The binder covers a mostly helical face of its target, a CCHC-type zinc finger protein from asterids. One end of this face is polar, with glutamines, histidines and a glutamate. The middle is a hydrophobic stretch of valine and isoleucine, and the other end is rich in aromatic side chains. All structures and binding effects here are model predictions, so experiments could show something different.

The target sequence: MASNGAGPTNSAAPVTTSVNHTEKPDKFNGLDFKRWQHKMLFYLTTLNLARFFTKEVPTLKEGEQNAESVSAVEAWNHSDFLCRNYVLNGLADALYNVFCEKKTAKELWESLDRKYKIEDAGAKKFLVGRFLDFKMLDSKHVISQVQELQLILHDIHAEGMTLSESFQVAAIIEKLPPAWKDFKYYLKHKQNR

The starting design, a 63-residue minibinder: MSEEKMILWQKMVRLTIRIFYLEFKKSKAEDAGDDDEVDEIDKKIKEAKRARKYYRKMFNAAN

The binder lays its first helix along this face. Its Met6, Trp9, Gln10 and Arg14 meet the polar end, around the target's Gln150, His154, His157 and Glu165. Val13, Thr16 and Ile17 cover the middle, around Val169, while Phe20, Tyr21 and Phe24 reach the aromatic end, around Phe183. From the second helix, Arg56 reaches over to Glu165. Every residue numbered above 63 belongs to the target, and every substitution is in the binder. Each round is built on and compared with the best design so far, which we call the reference.

Round one combines Trp9Lys and Ile17Tyr. The tryptophan lies against the target's His157, Ser164 and Glu165, and the isoleucine sits among Val169, Ile172 and Ile173. Relative to the reference, the pair makes a poorer predicted binder and is set aside. Lys9 hydrogen bonds to the backbone of Leu163, while Tyr17 keeps Ile172 but trades its other partners for Leu176 and Phe183. A long ring with a polar tip may fit this hydrophobic spot less well than isoleucine, though the round cannot separate the two changes.

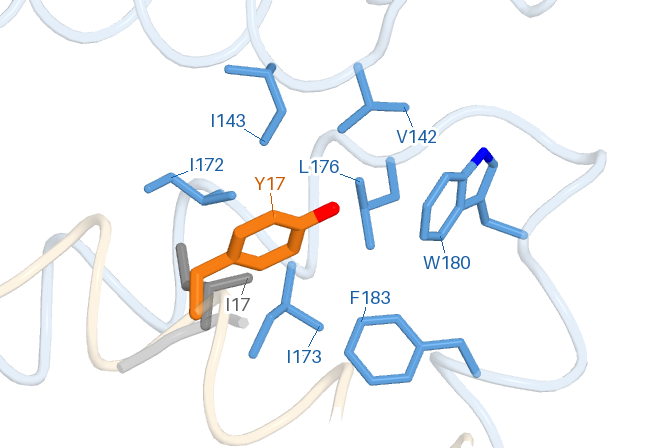
Ile17Tyr near the target's Ile172, Ile173, Leu176 and Phe183, with the old side chain in gray, the new one in orange and target residues in blue. Only one of the repeated predictions is pictured each time, with dashes for its possible hydrogen bonds; the description keeps to bonds found in a majority of the models.

Round two tries Phe20Gln, replacing a ring that touches the target's Val169, Phe183 and Leu187. The variant performs on par with the reference in the prediction, so Phe20 stays. Glutamine keeps only the Phe183 contact, and farther up the helix Trp9 moves from His157 to Gln168. The contacts do not make clear why giving up so much hydrophobic surface costs so little.

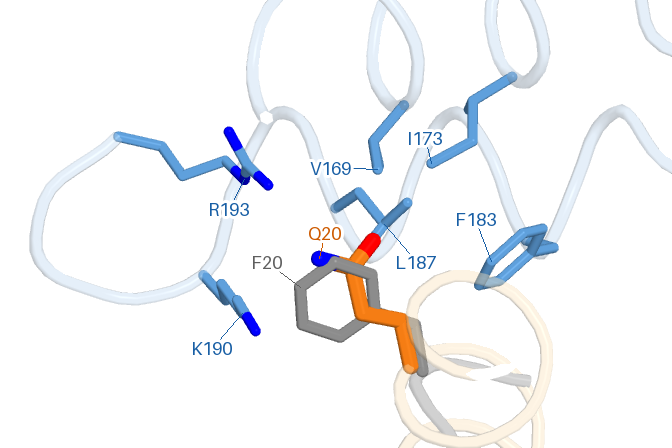
Phe20Gln with the target's Val169, Ile173, Phe183 and Leu187.

Round three pairs Met12Leu with Arg14Gln. Met12 only grazes the target's Glu165, whereas Arg14 lies along Val146, Gln147 and Gln150 and hydrogen bonds to the last of these. The computed outcome is positive for binding, and both substitutions enter the reference. Leu12 remains at the fringe, and Gln14 keeps the Gln150 hydrogen bond while letting go of the rest. Perhaps a shorter, neutral side chain makes that bond more economically, or leucine steadies the helix. Neither change is tested alone, so the credit belongs to the pair.

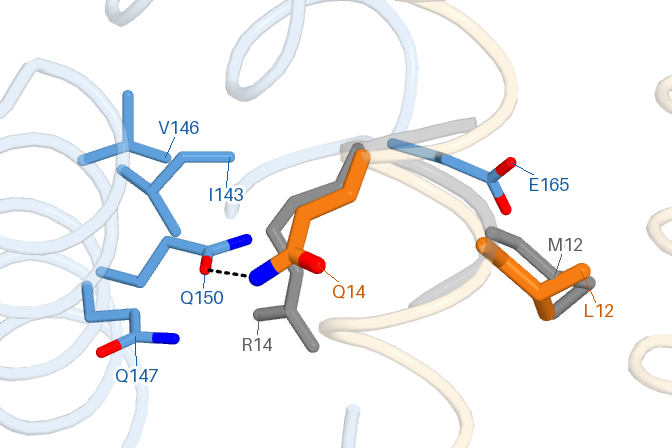
Arg14Gln and Met12Leu with the target's Val146, Gln147, Gln150 and Glu165.

Round four tests Trp9Lys by itself. In the current reference, the tryptophan rests against the target's His157, Glu165 and Gln168. Predicted binding holds, and the reference is unchanged. Lys9 again finds the backbone of Leu163, and the binder's Leu12 and Val13 settle against Glu165, which may make up for the missing ring. This points to Tyr17 as the likelier problem in round one, although the background has changed since then.

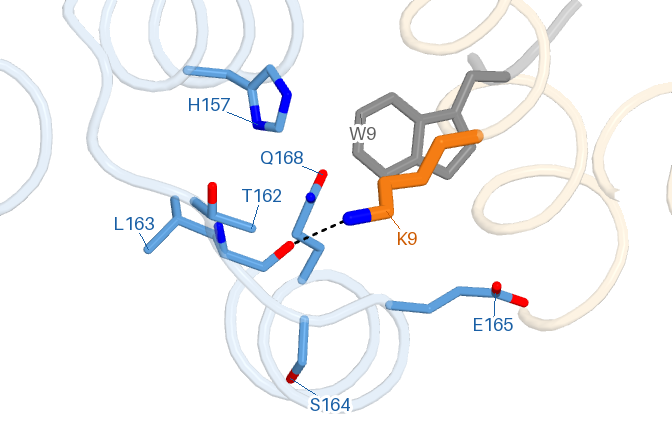
Trp9Lys with the target's His157, Leu163, Glu165 and Gln168.

Round five makes Ile7Glu and Arg56Gln together. Ile7 has no lasting contact with the target, while Arg56 forms a salt bridge with Glu165. The prediction is a large impairment, and the pair is dropped. Neither new residue engages the target steadily, so the salt bridge is gone with nothing in its place. That is the most obvious explanation, since glutamine has no positive charge to offer a glutamate, but the new acid at position 7 could contribute too.

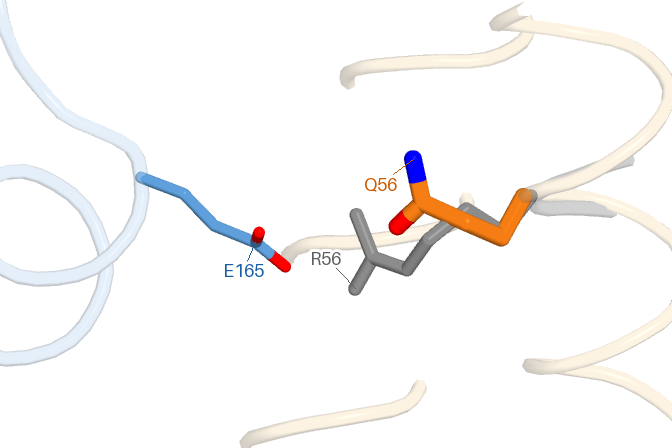
Arg56Gln with the target's Glu165.

Round six is Met6Tyr, near the start of the first helix, where the methionine touches the target's His154. In this binder, the substitution boosts predicted binding, and it is carried forward. Tyr6 lies against both His154 and His157, taking over the latter from Trp9. New hydrogen bonds also appear nearby, from the binder's Glu3 to His154, Trp9 to Glu165 and Gln10 to the backbone of Gln150. A flat, rigid ring probably suits the histidines better than a flexible methionine and helps seat this whole end of the helix.

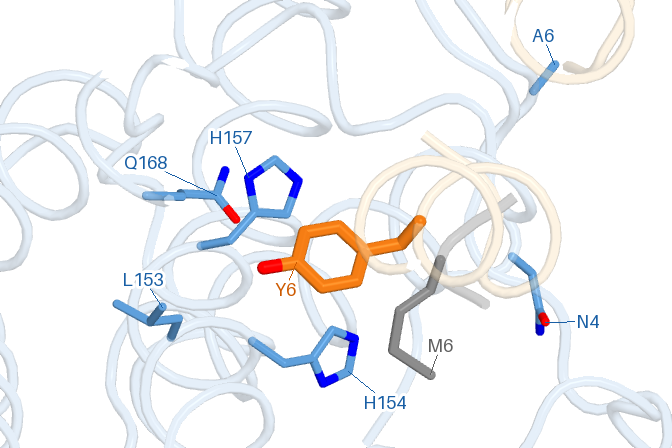
Met6Tyr with the target's Leu153, His154 and His157.

Round seven tries Ile17Val, taking one carbon from the side chain that meets the target's Val169, Ile172 and Ile173. The result is an equivalent predicted binder, and isoleucine is retained. Valine reaches the same partners, suggesting that either branched, nonpolar residue is enough for this patch.

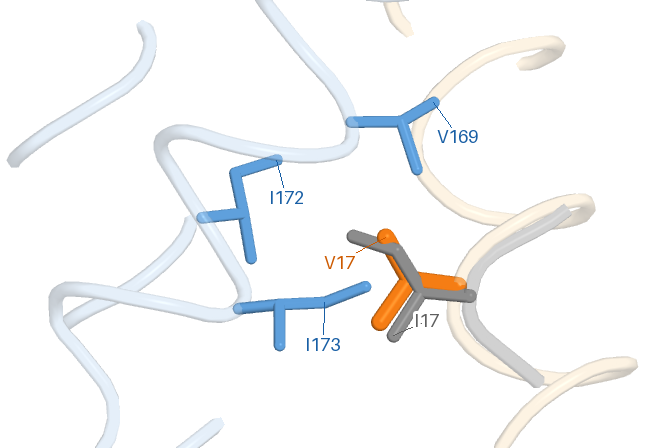
Ile17Val with the target's Val169, Ile172 and Ile173.

Round eight introduces Trp9Gln. The tryptophan now both leans on the target's Glu165 and hydrogen bonds to it. The variant's modelled performance matches the reference, which stays as it is. Gln9 remains against Glu165 but directs its hydrogen bond to Gln168. The binder shifts on the target, bringing Val13 to Glu165 and drawing Ser27 away from Tyr186. With several polar partners in reach, position 9 seems able to accommodate quite different side chains.

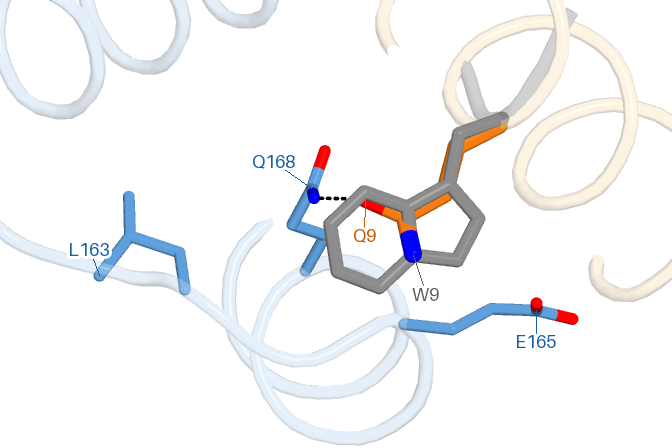
Trp9Gln with the target's Leu163, Glu165 and Gln168, the old binder overlaid on the new pose.

Round nine combines Ile17Val with Ser27Ala. Ile17 occupies the hydrophobic middle, and Ser27 touches the target's Tyr186 at the far edge of the interface. The computed outcome is flat for binding, and neither change is kept. Both new residues preserve the old contacts, so the serine hydroxyl appears dispensable. The hydrogen bonds from Glu3 to His154 and from Gln10 to the Gln150 backbone drop out, evidently at little cost here.

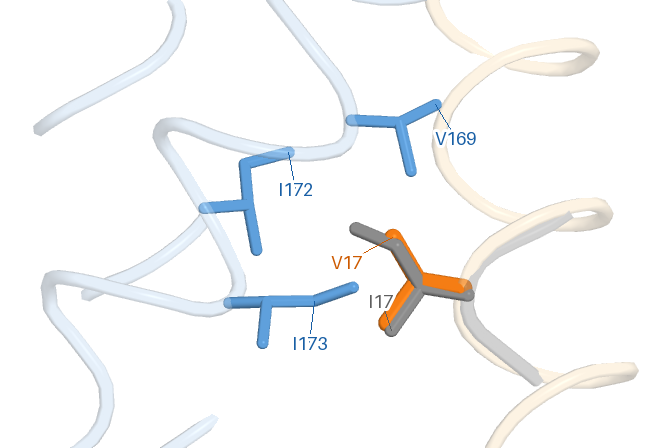
Ile17Val, from the double substitution, with the target's Val169, Ile172 and Ile173.

Round ten is Ile7Gln, at a position that makes no consistent contact with the target. Binding is predicted to stay level, and Ile7 remains. Glutamine finds no partner either. The tolerance of a polar residue here adds to the suspicion that Arg56Gln drove the loss in round five, although a neutral amide does not test the effect of glutamate's charge.

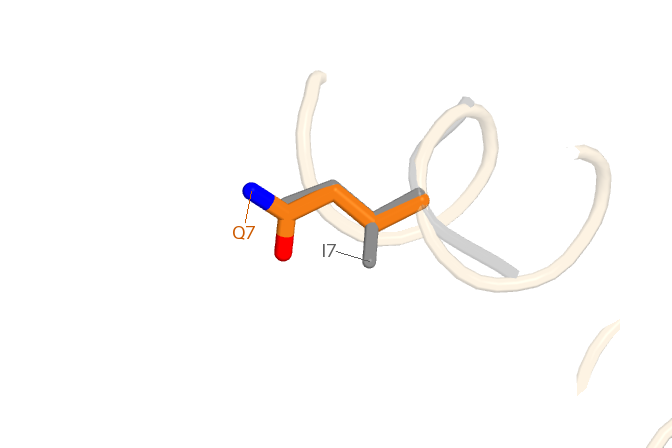
Ile7Gln, with no target residue close enough to be drawn.

Round eleven tries Gln10Leu. The binder's Gln10 is closely tied to the target's Gln150: the two lie together, and each hydrogen bonds to the other's backbone. The model indicates a severe impairment, so the reference stands. Leucine still touches Gln150, but the hydrogen bonds are gone. So are the links from Glu3 to His154 and Trp9 to Glu165, and even the distant salt bridge from Glu23 to Lys190. Leucine has similar bulk but no amide, which suggests that polar pairing here helps hold the whole helix in register.

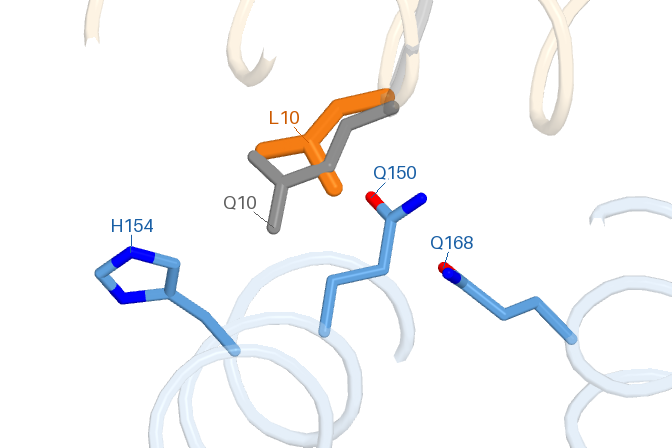
Gln10Leu with the target's Gln150, His154 and Gln168.

Round twelve joins Val13Leu and Glu23Ala. Val13 sits against the target's Gln168 and Val169, and Glu23 supplies the salt bridge to Lys190. Together they reduce predicted binding and are discarded. Leu13 contacts Glu165 and Gln168 but leaves Val169, while Ala23 only brushes Tyr186. At the polar end, Tyr6 loses His157, Glu3 loses its bond to His154, and Trp9 switches its hydrogen bond from Glu165 to Gln168. The larger leucine may nudge the helix out of place, the missing salt bridge may matter, or both.

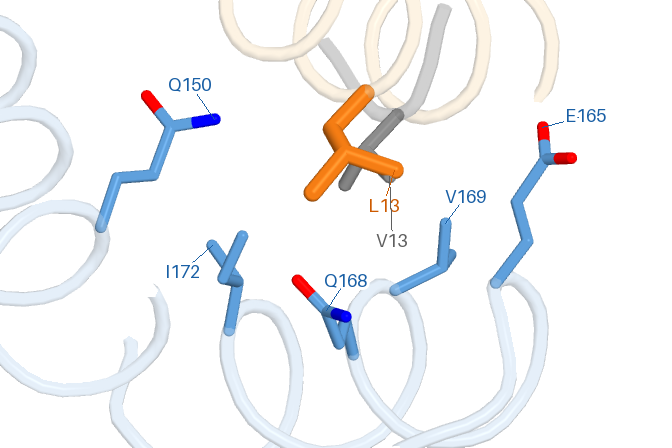
Val13Leu with the target's Glu165, Gln168 and Val169.

Round thirteen makes Tyr6Lys, replacing the ring that spans the target's His154 and His157. This yields a far poorer predicted binder than the reference, and tyrosine stays. Lys6 reaches only His154, and the neighboring hydrogen bonds that arrived with Tyr6 all disappear. Methionine, also flexible, did less well than tyrosine too, so the broad ring face probably matters. Lysine adds a positive charge that the histidines may not welcome.

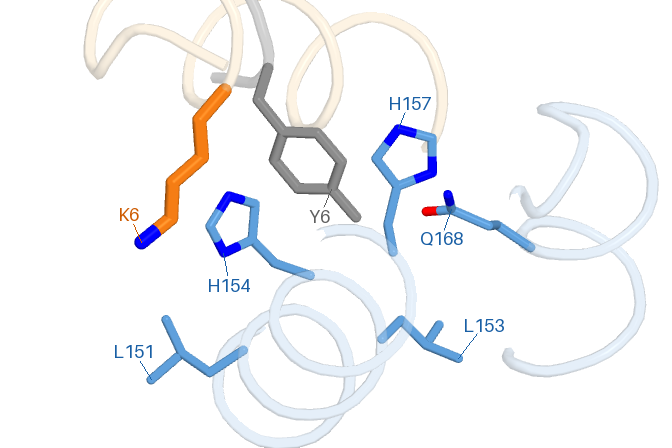
Tyr6Lys with the target's Leu153, His154 and His157.

Round fourteen is Ser27Lys, at the edge contact with the target's Tyr186. The variant is predicted to perform about as well as the reference and is not adopted. Lysine rests against Tyr186 just as serine and alanine do. The site is probably open enough that size and charge make little difference.

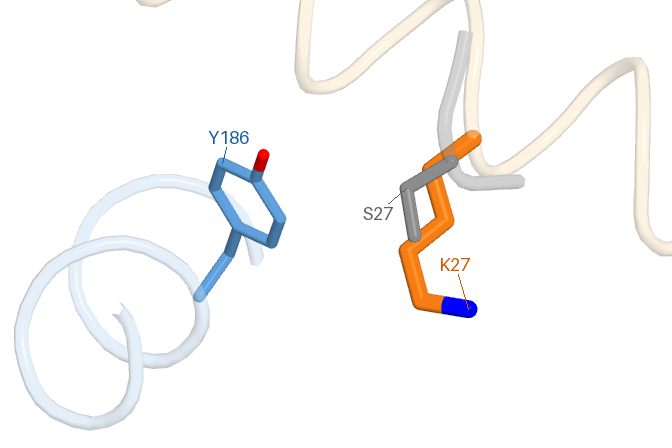
Ser27Lys with the target's Tyr186.

Round fifteen tries Tyr21Ala, removing a ring that meets the target's Trp180 and Phe183. The computed effect on binding is neutral, and the reference keeps Tyr21. Alanine still touches Phe183 but no longer reaches Trp180. That contact apparently adds little, perhaps because the binder's Phe20 and Phe24 continue to cover the aromatic end.

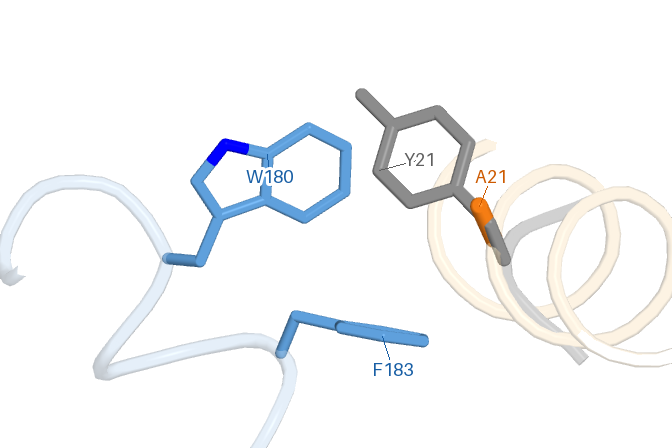
Tyr21Ala with the target's Trp180 and Phe183.

Round sixteen pairs Phe20Gln with Lys53Ala. Phe20 lies against the target's Val169, Phe183 and Leu187, while Lys53, on the second helix, has no stable partner on the target. Predicted binding worsens, and the pair is left behind. Gln20 keeps Phe183 and Leu187 but loses Val169, and Ala53 stays out of the interface. Since Phe20Gln alone was neutral in round two, either the ring matters more in the present reference or Lys53 contributes indirectly.

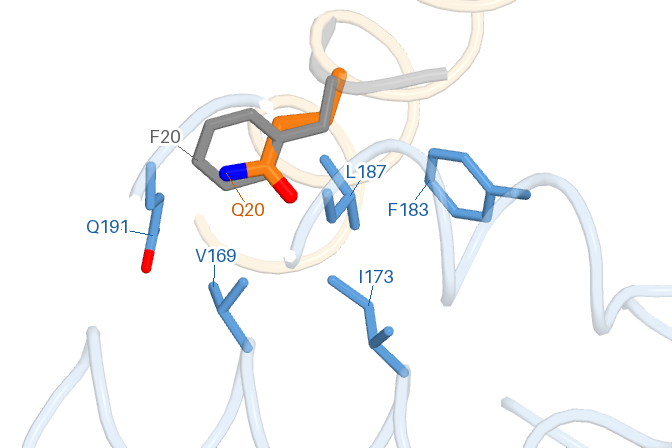
Phe20Gln, from the variant with Lys53Ala, with the target's Val169, Phe183 and Leu187.

Round seventeen combines Phe20Gln with Glu47Ala. Phe20 has the same partners as before, and Glu47 is another second-helix residue without a steady target contact. The prediction is an impairment, so the reference stands. Gln20 again gives up Val169, and Ala47 gains no partner. Two losses sharing one substitution suggest that a polar amide is a weaker match for this hydrophobic site in the current background. Still, Phe20Gln is never tested alone on this reference, and the alanines cannot be cleared.

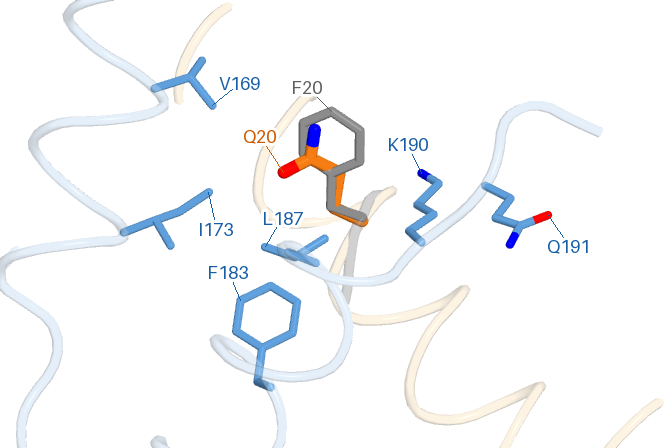
Phe20Gln, from the variant with Glu47Ala, with the target's Val169, Phe183, Leu187 and Lys190.

Round eighteen is Gln10Thr, replacing the glutamine that trades hydrogen bonds with the target's Gln150. In this binder, it lowers predicted binding, though less drastically than leucine, and is not kept. Thr10 touches Gln150 without hydrogen bonding to it. Glu3 loses His154, and His157 passes from Tyr6 to Trp9. Polarity alone does not appear to suffice, and the site probably needs glutamine's reach as well as its amide.

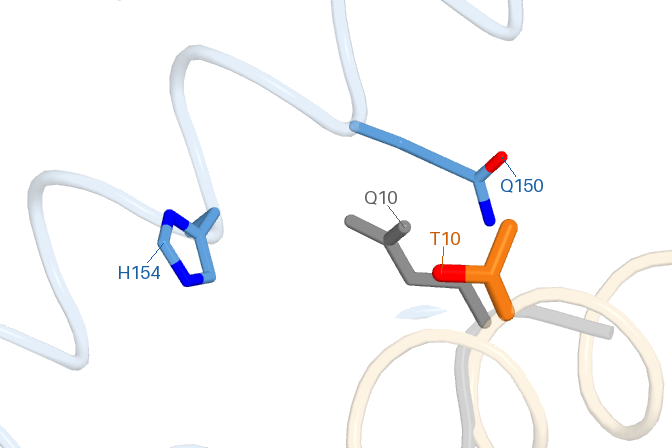
Gln10Thr with the target's Gln150 and His154.

The best design overall is the reference established in round six, carrying Met6Tyr, Met12Leu and Arg14Gln. It is predicted to bind far better than the starting design, and its interface is modelled with confidence.

Its sequence: MSEEKYILWQKLVQLTIRIFYLEFKKSKAEDAGDDDEVDEIDKKIKEAKRARKYYRKMFNAAN

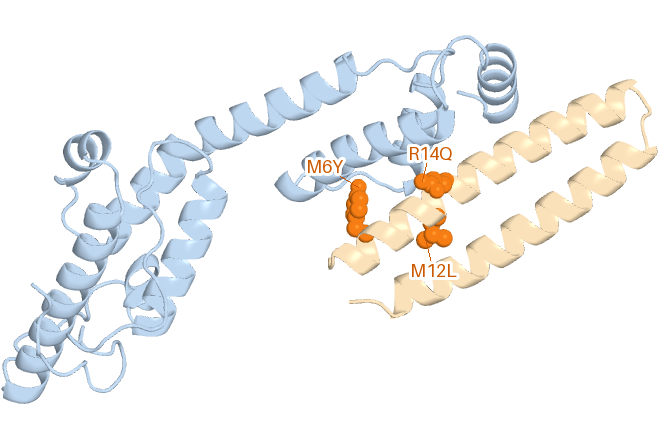
The final complex, with the target in pale blue, the binder in pale orange and the side chains that differ from the start as orange spheres.

For this target, the predictions favor a helix fitted closely to the polar end of the face. The clearest preferences are an aromatic ring at binder position 6, across the target's His154 and His157, and glutamine at position 10, hydrogen bonded to Gln150. Lysine at 6 and leucine or threonine at 10 are best avoided. Leu12 and Gln14 are favored as a pair. Arg56 looks worth keeping opposite Glu165, though the evidence comes from a double substitution.

Along the rest of the helix, the predictions favor isoleucine or valine at 17, against Val169, Ile172 and Ile173, over a bulky tyrosine. More tentatively, they support valine at 13, phenylalanine at 20 and a glutamate at 23 facing Lys190. Thr16 and Phe24 also sit in the interface but are untested. Positions 7, 9, 21 and 27 each accept a very different side chain with little predicted effect, making them the most promising places to adjust a binder's other properties.